The target is a protein from Chthonomonas annotated as a predicted amidophosphoribosyltransferase, possibly a single domain of it: MKVDVKAFAALCFHGLLDLVYPPKCLLCGTLLPEGALCTACIASFETLQPPFCVRCGAPTLKASSWCLQCAAGEVPAWDWSFAFGRYSGGLREAIHRLKYGGSTSLAAPLAHLLANAFHVGAIPEDALQIGNLAFDIVVPVPLHPKRLRQRGYNQSERIAFYFAKEKGWRLETRGLRRVRFAGPQTRLGAAARRENVVGAFEVTEPERFRGLSVVLVDDVITTGSTLGEIAKLLKQAGAARIWVLAVARD

The starting binder is a nanobody (VHH) of 121 residues, numbered sequentially along the chain: QVQLVESGGGLVQAGGSLRLSCAASGFTISNYFTRWYRQAPGKEREWVAAINPGGDRTYYADSVKGRFTISRDNAKNTVYLQMNSLKPEDTAVYYCNVLVQLRLYLFYQYWGQGTQVTVSA

In silico complex, binder last:
Amino acid sequence: MKVDVKAFAALCFHGLLDLVYPPKCLLCGTLLPEGALCTACIASFETLQPPFCVRCGAPTLKASSWCLQCAAGEVPAWDWSFAFGRYSGGLREAIHRLKYGGSTSLAAPLAHLLANAFHVGAIPEDALQIGNLAFDIVVPVPLHPKRLRQRGYNQSERIAFYFAKEKGWRLETRGLRRVRFAGPQTRLGAAARRENVVGAFEVTEPERFRGLSVVLVDDVITTGSTLGEIAKLLKQAGAARIWVLAVARD
Amino acid sequence: QVQLVESGGGLVQAGGSLRLSCAASGFTISNYFTRWYRQAPGKEREWVAAINPGGDRTYYADSVKGRFTISRDNAKNTVYLQMNSLKPEDTAVYYCNVLVQLRLYLFYQYWGQGTQVTVSA
């Protein structure tokens, strides 16, 4: 381990409190020099691997193929999708604590994992290709005001903030809102989930999206109904390109 | 050249045992987390087990706990997966994976080509 002298000095200046209250992995409790997730817990996450659908980005079994939904004509409005990992095990626990446990300190490590996973095959060419993509704005999936009061923050907005900061892209939190509260979508079938999200969102300021390339960020992709409805509305507002990103995919 | 070569796969009866090997060349395997993954026909690749650089901590998926043991021989630069009490659902191609941390929350992965394990009823 190499230690930057200036980083070490800053760590020592602020680290007196950390010696009394050292940072710990929020999943296993292991002491950390920095961050909120240890390498062992991250190593246990089931990361999503190629191949991906050539149309929508969903995981597939065959390279250079469309996933079952796209092949069946259920092509989403977005241009590509990506998730860091599978919504299971430790990654599900981390997201659950971010959503419900008030552990907002998890947003940064999860966002950095997502941002860095664009670099599939990190070094050499694939990482450079993904890292050279530029988007105009990063847009979080909005949370209904009632849910925001219950939870105290929008976890997707927290993830989007750190993701945008890591990429050097502008965060846009205005002009898109959720206007209809709906119950948990896991209790509905796929068709009912699709109908449940229609009319649930509104683009109030379409000029914020017109002609722009957009990264739409959520914590988890499940059926994709929510993200698909938002992507449709953003395209209608004139967005030029939409990629959907999430920490996990179910 | 960085390479991971899996070996030791084959056909085995349910309840039997196999030991898989992952031989590393071009780097020192004990500097990194090493993991085993598997992919059954028609399924996505899934994590199975991991060993940390120190070798003193091992981790297992719930589906294999108590039956599989990951270990390492530093002199041979090789990681092993001892698979006992094998079940037909353990049938898969098994992959060795090395996780390299380039910076905080930035990881690169090396993959082997895999070795087939087939467990007959």
């Amino acid at each position: 381990m190499k230690v930057d002298v200036k980083a070490f000095a800053a760590l020592c200046f602020h680290g007196l409190l950390d010696l009394v209250y050292p940072p710990k992995c929020l999943l296993c409790g292991t002491l950390l020099p920095e961050g909120a997730l240890c390498t062992a817990c991250i190593a246990s996450f089931e990361t999503l691997q190629p191949p991906f659908c050539v149309r929508c980005g969903a995981p597939t079994l065959k390279a250079s193929s469309w996933c079952l939904q796209c092949a069946a004509g259920e092509v989403p409005a977005w241009d590509w999708s990506f998730a860091f990992g599978r919504y299971s095990g430790g990654l599900r626990e981390a997201i659950h604590r971010l959503k419900y446990g008030g552990s907002t300190s998890l947003a940064a490590p999860l966002a950095h994992l997502l941002a860095n996973a664009f670099h599939v095959g990190a070094i050499p060419e694939d990482a450079l290709q993904i890292g050279n993509l530029a988007f105009d704005i990063v847009v979080p999936v909005p949370l209904h005001p009632k849910r925001l009061r219950q939870r105290g923050y929008n976890q997707s907005e927290r993830i989007a903030f750190y993701f945008a900061k890591e990429k050097g892209w502008r965060l846009e939190t205005r002009g898109l809102r959720r206007v209809r509260f709906a119950g948990p979508q896991t209790r509905l079938g796929a068709a009912a989930r699709r109908e449940n999200v229609v009319g649930a969102f509104e683009v109030t300021e379409p000029e914020r999206f017109r002609g722009l390339s957009v990264v739409l960020v959520d914590d988890v992709i499940t059926t994709g109904s929510t993200l698909g409805e938002i992507a449709k509305l953003l395209k209608q507002a004139g967005a030029a390109r939409i990629w959907v990103l999430a920490v996990a995919r179910d | 050249q960085v390479q991971l070569v899996e070996s030791g796969g084959g056909l085995v009866q349910a309840g039997g045992s196999l030991r898989l090997s992952c031989a590393a060349s071009g780097f020192t395997i004990s500097n990194y987390f090493t993991r085993w993954y598997r992919q059954a026909p028609g399924k996505e690749r899934e994590w199975v087990a991991a060993i940390n650089p120190g070798g003193d901590r091992t981790y297992y998926a719930d589906s294999v706990k108590g039956r599989f043991t990951i270990s390492r021989d530093n002199a041979k630069n090789t990681v092993y997966l001892q698979m006992n009490s094998l079940k037909p659902e353990d049938t898969a191609v098994y992959y060795c994976n090395v996780l390299v941390q380039l910076r905080l929350y930035l990881f690169y992965q090396y993959w082997g080509q895999g070795t087939q394990v087939t467990v007959s009823a």

The target site considered here includes helical residues between T39 and S44 and between P109 and N116, together with R92. Loops around E34, E46, S88 and V120 complete it.

All structures and binding outcomes below come from computation rather than measurement. Each mutant is compared with the working design, the best so far. At the outset this is the starting nanobody, which cannot be placed reliably on the target.

## Mutant 1: Y105W

Y105W, in the binder's CDR3, ranks lower than the start. Tryptophan offers a larger aromatic surface, but neither version docks convincingly, so no contact accounts for the difference.

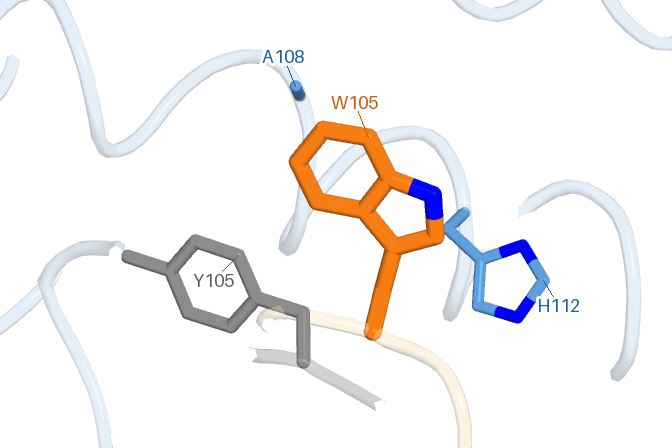
Y105W near target A108 and H112, with the old binder laid onto the new pose; the old side chain is gray, the new one orange and target residues blue. These views use one predicted model apiece and draw its polar contacts as dashes; the text follows the consensus of the predictions, so the two can differ.

## Mutant 2: L106G

L106G, at the next CDR3 position, is a predicted loss. Glycine removes a hydrophobic side chain and frees the backbone, and the binder's placement stays uncertain.

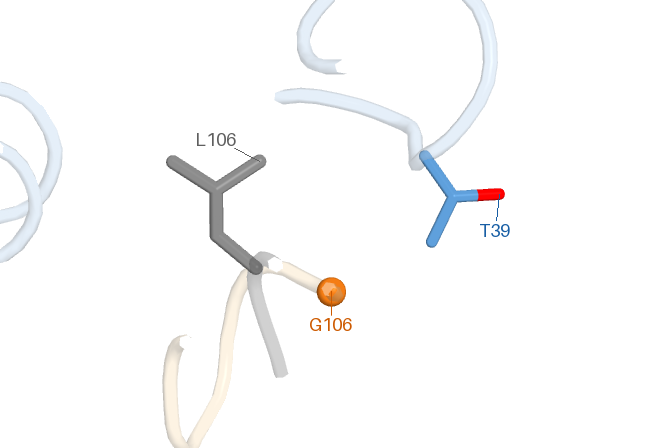
L106G and target T39, with the old binder laid onto the new pose.

## Mutant 3: Y105E

With Y105E, the nanobody is expected to be a weaker binder. A negative charge replaces the aromatic ring, without yielding a dependable binding mode to interpret.

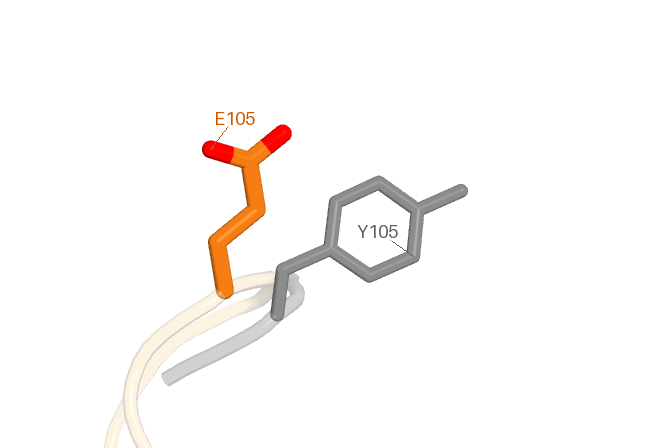
Y105E, with the old binder laid onto the new pose and no target residue near enough to draw.

## Mutant 4: Q101L+L106Y

Q101L+L106Y ranks lower. CDR3 trades a polar amide for leucine and gains an aromatic ring, but the complex remains ill defined and the two effects cannot be separated.

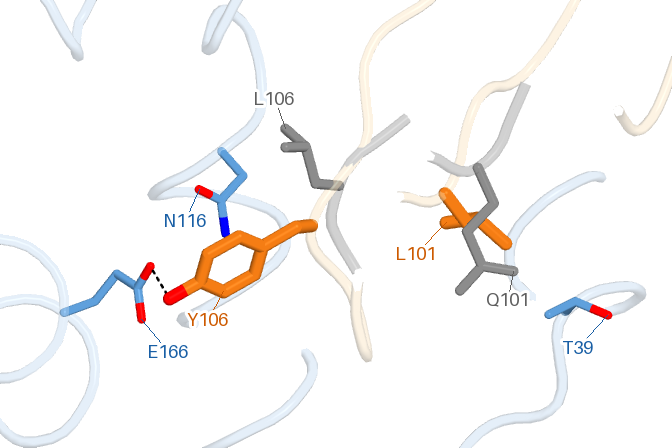
Q101L+L106Y with target T39, N116 and E166.

## Mutant 5: Y105H

Y105H gives a predicted loss. Histidine keeps a ring, though a smaller and more polar one, and there are again no trustworthy contacts to compare.

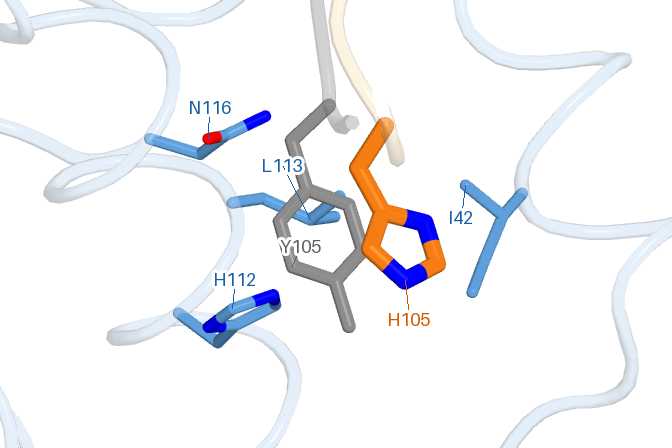
Y105H with target I42, H112, L113 and N116, the old binder laid onto the new pose.

## Mutant 6: L104S

The L104S mutant is expected to bind more weakly. Serine makes this part of CDR3 smaller and more polar, and the binder still finds no settled position.

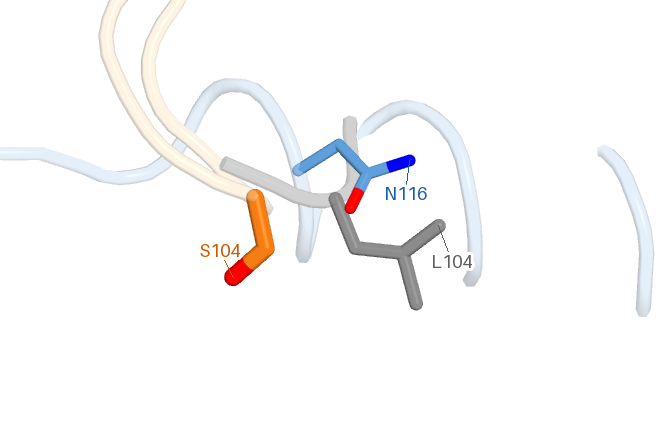
L104S and target N116, with the old binder laid onto the new pose.

## Mutant 7: L102M+Y105A

L102M+Y105A ranks below the start. One CDR3 side chain becomes more flexible and another shrinks to a methyl group. With docking unresolved, neither can be singled out, and the starting sequence remains the working design.

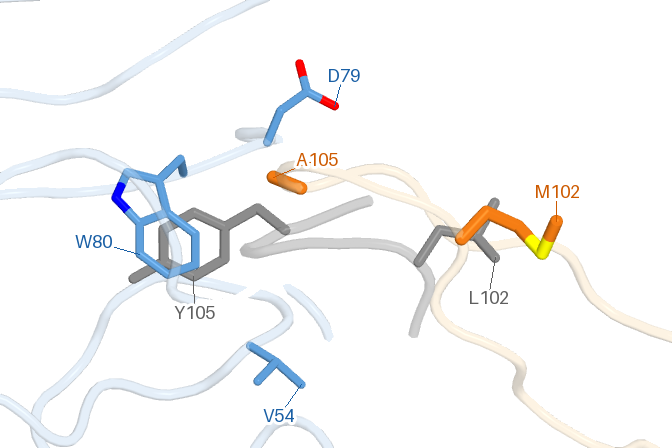
L102M+Y105A with target V54, D79 and W80, the old binder laid onto the new pose.

## Mutant 8: F107Y

With F107Y in CDR3, the modelled interface improves, and the binder now adopts a well-defined position. Its Y107 lies against target T39, I42 and L113 and forms a hydrogen bond with T39. The only addition is a hydroxyl group, which plausibly helps orient a ring already suited to this largely hydrophobic patch. This mutant becomes the working design.

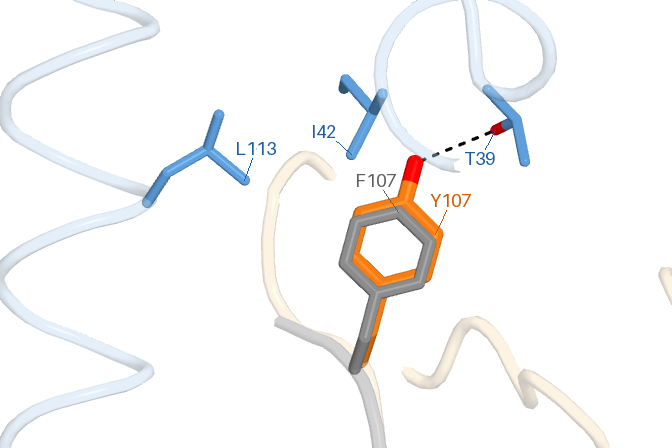
F107Y with target T39, I42 and L113.

## Mutant 9: Y107V

Y107V produces a large predicted loss. The binder's tyrosine had hydrogen-bonded to target T39 and covered I42 and L113, whereas with valine the docking becomes unreliable. Hydrophobic character alone seems insufficient, since valine lacks both the reach of the ring and its polar tip.

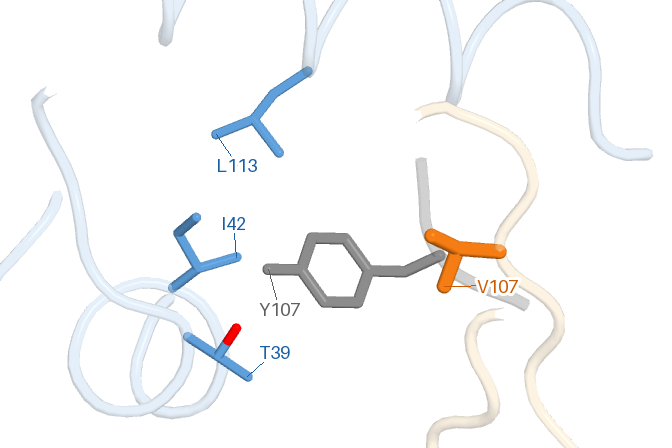
Y107V with target T39, I42 and L113, the variant laid onto the earlier design's pose.

## Mutant 10: F33S+Y105I

F33S+Y105I ranks far lower, and the defined binding mode disappears. In the working design, F33 of CDR1 rests against target T39, A40 and A43. The binder's Y105 contacts target I42, P109, H112 and L113, hydrogen-bonds to the backbone of A36, and uses its own backbone to bond with N116. Serine and isoleucine probably cannot cover the same surfaces, although the share of each in the loss is unknown.

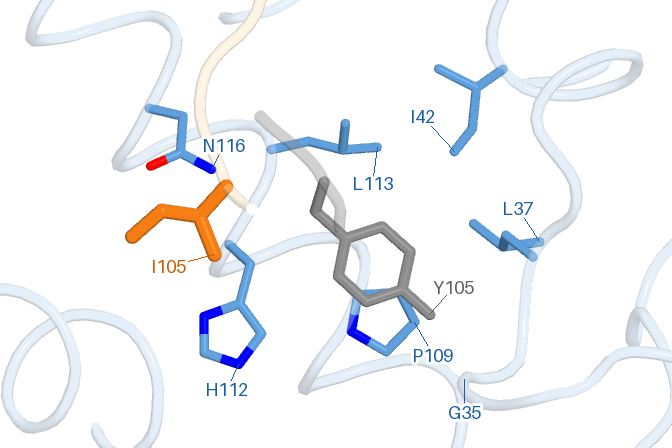
Y105I with target G35, L37, I42, P109, H112, L113 and N116, the variant laid onto the earlier design's pose.

## Mutant 11: L106F+Y107K

Under L106F+Y107K, the modelled interface deteriorates sharply. The binder's L106 had touched target N116 while Y107 engaged T39, I42 and L113, and the mutant can no longer be placed with confidence. A charged lysine is a likely mismatch for that nonpolar patch, but the phenylalanine may also contribute.

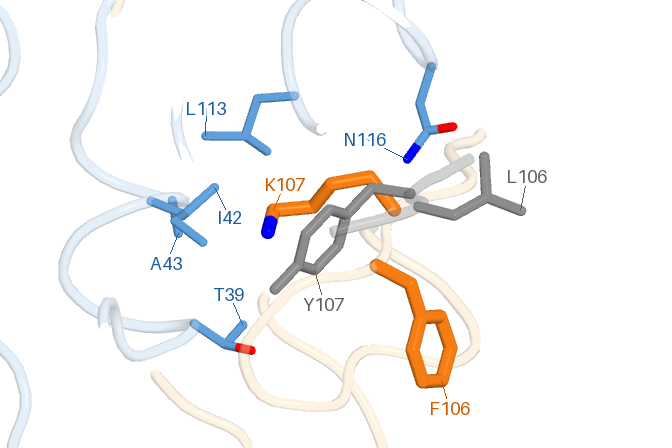
L106F+Y107K with target T39, I42, A43, L113 and N116, the variant laid onto the earlier design's pose.

## Mutant 12: L104H

L104H is expected to be a much weaker binder. The leucine had leaned against E34 in a target loop, and histidine leaves the whole complex uncertain. A rigid, polar ring may fit poorly here, though so modest a contact does not explain the size of the loss.

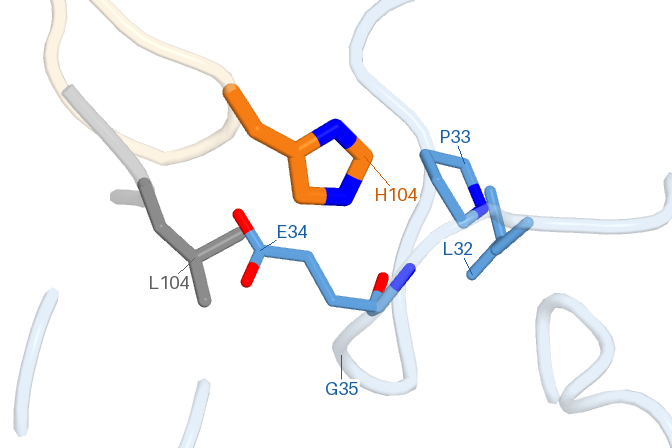
L104H with target L32, P33, E34 and G35, the variant laid onto the earlier design's pose.

## Mutant 13: R35S+L106Y

R35S+L106Y brings a large predicted gain and becomes the working design. In CDR1, R35 had contacted target A43 and hydrogen-bonded to its backbone. Serine only grazes A43, and the binder's framework residue Y37 now makes a hydrogen bond to that backbone and touches target E46. In CDR3, Y106 keeps the leucine's contact with target N116, extends to V120 and hydrogen-bonds to H119.

The framework shifts as well. Binder E44 leaves target P59 and its salt bridge with R86 to lie against S88, and binder E46 no longer sits near the like charge of target E46. Removing the long arginine may let the framework settle while tyrosine widens the CDR3 footprint. Neither mutation is tested alone, so the gain belongs to the pair.

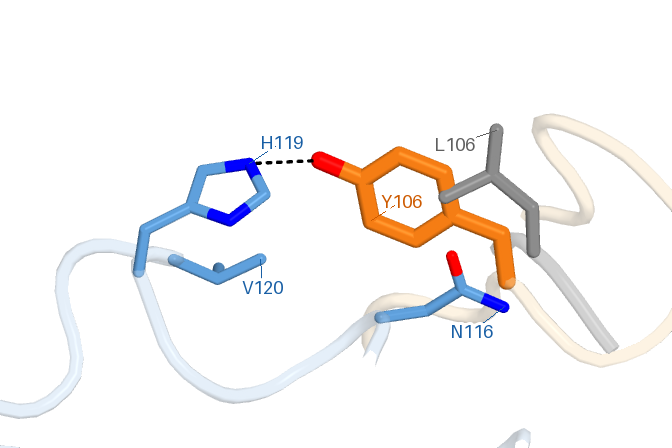
L106Y with target N116, H119 and V120.

## Mutant 14: Q109A

Q109A, in CDR3, ranks lower. The glutamine had hydrogen-bonded to the backbones of target F45 and T47 and to the T47 side chain, while alanine makes no lasting contact. Binder Y37 also loses target E46. Binder E44 leaves S88, swaps its salt bridge from target R92 to R86, and approaches the negative charge of target E46. The amide appears to hold this edge of the interface in register.

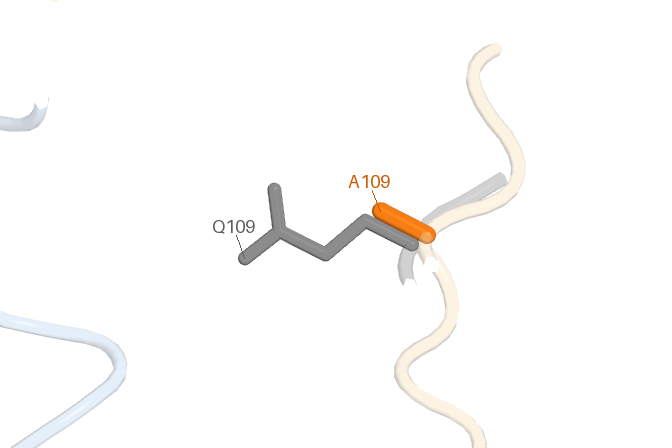
Q109A, with the old binder laid onto the new pose and no target residue near enough to draw.

## Mutant 15: Y59M

For Y59M, in CDR2, the result is a predicted loss. Both side chains touch target A40, so the contacts offer no clear explanation. A flat, rigid ring may simply cover this small helical residue better than flexible methionine does.

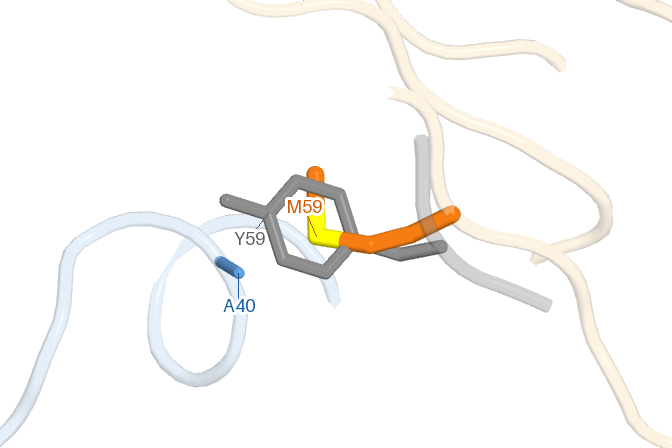
Y59M with target A40.

## Mutant 16: L104K+Y107S

With L104K+Y107S, the modelled interface deteriorates severely and the binder loses its defined position. Its L104 had lain along target E34 and G35, and Y107 against I42 and L113, by now without the T39 hydrogen bond. Serine keeps a hydroxyl but gives up the ring, and any attraction between lysine and E34 fails to rescue the pair. The result agrees with earlier losses at both positions without isolating either.

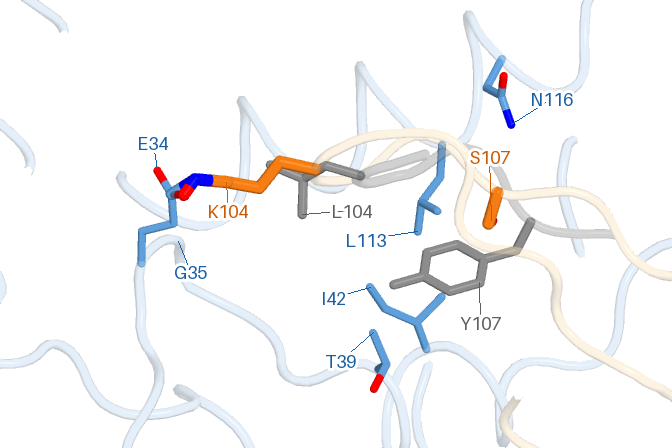
L104K+Y107S with target E34, G35, T39, I42, L113 and N116.

## Mutant 17: Y108L

Y108L, in CDR3, is expected to be a stronger binder and is carried forward. The tyrosine had pressed against target V120, which leucine only brushes. Reduced contact does not itself explain a gain, but a smaller side chain may ease the fit beside the binder's Y106, which also reaches V120.

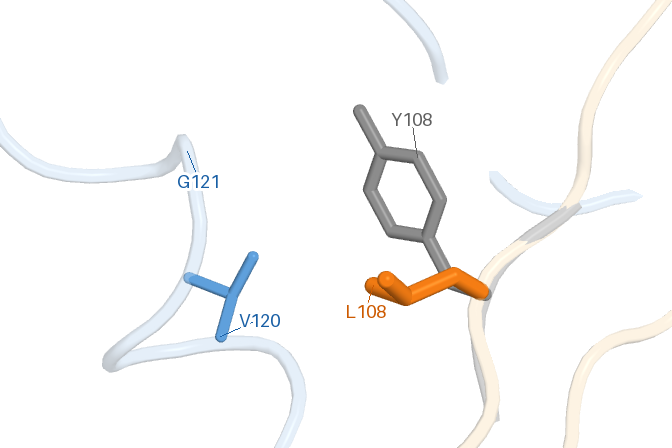
Y108L with target V120 and G121.

## The resulting design

The best design carries R35S+L106Y+F107Y+Y108L, ranks far higher than the start and has a confidently predicted interface: QVQLVESGGGLVQAGGSLRLSCAASGFTISNYFTSWYRQAPGKEREWVAAINPGGDRTYYADSVKGRFTISRDNAKNTVYLQMNSLKPEDTAVYYCNVLVQLRLYYYLQYWGQGTQVTVSA

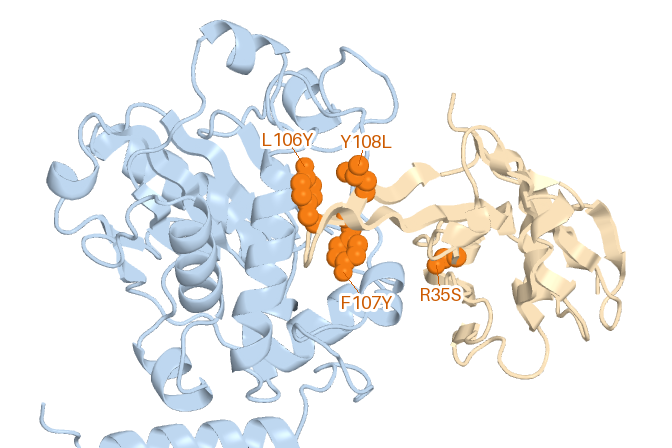
The final complex, with the target pale blue, the binder pale orange and side chains that differ from the start as orange spheres.

## What the target asks of a binder

The predictions favor tyrosines at binder positions 105 and 107, covering the target's hydrophobic surface around I42 and L113. Y105 also reaches target P109 and H112 and hydrogen-bonds to the A36 backbone. At 107 tyrosine outranks phenylalanine and valine, although its hydrogen bond to target T39 does not persist. Nearby, the binder keeps leucine at 104 against target E34 and G35, and its R103 and Y105 backbone both bond to target N116. Tyrosine at 106 is favored together with a small serine at 35, and leucine is preferred to tyrosine at 108.

The target helix from T39 to S44 is met by the binder's aromatic F33, Y37, W47 and Y59, along with L99. Beyond it, the models favor polar partners: binder Q109 for hydrogen bonds to target F45 and T47, and binder E44 and R45 for salt bridges to target R92 and E46, respectively. Binder W111 adds contact with target E46 and Q49.

The predictions disfavor replacing Y105, putting small or charged residues at 107, and making 104 polar, though some of this evidence comes from paired mutations or undocked designs. They also argue against removing the amide at 109 or the ring at 59, and suggest keeping the binder's acidic side chains away from target E46.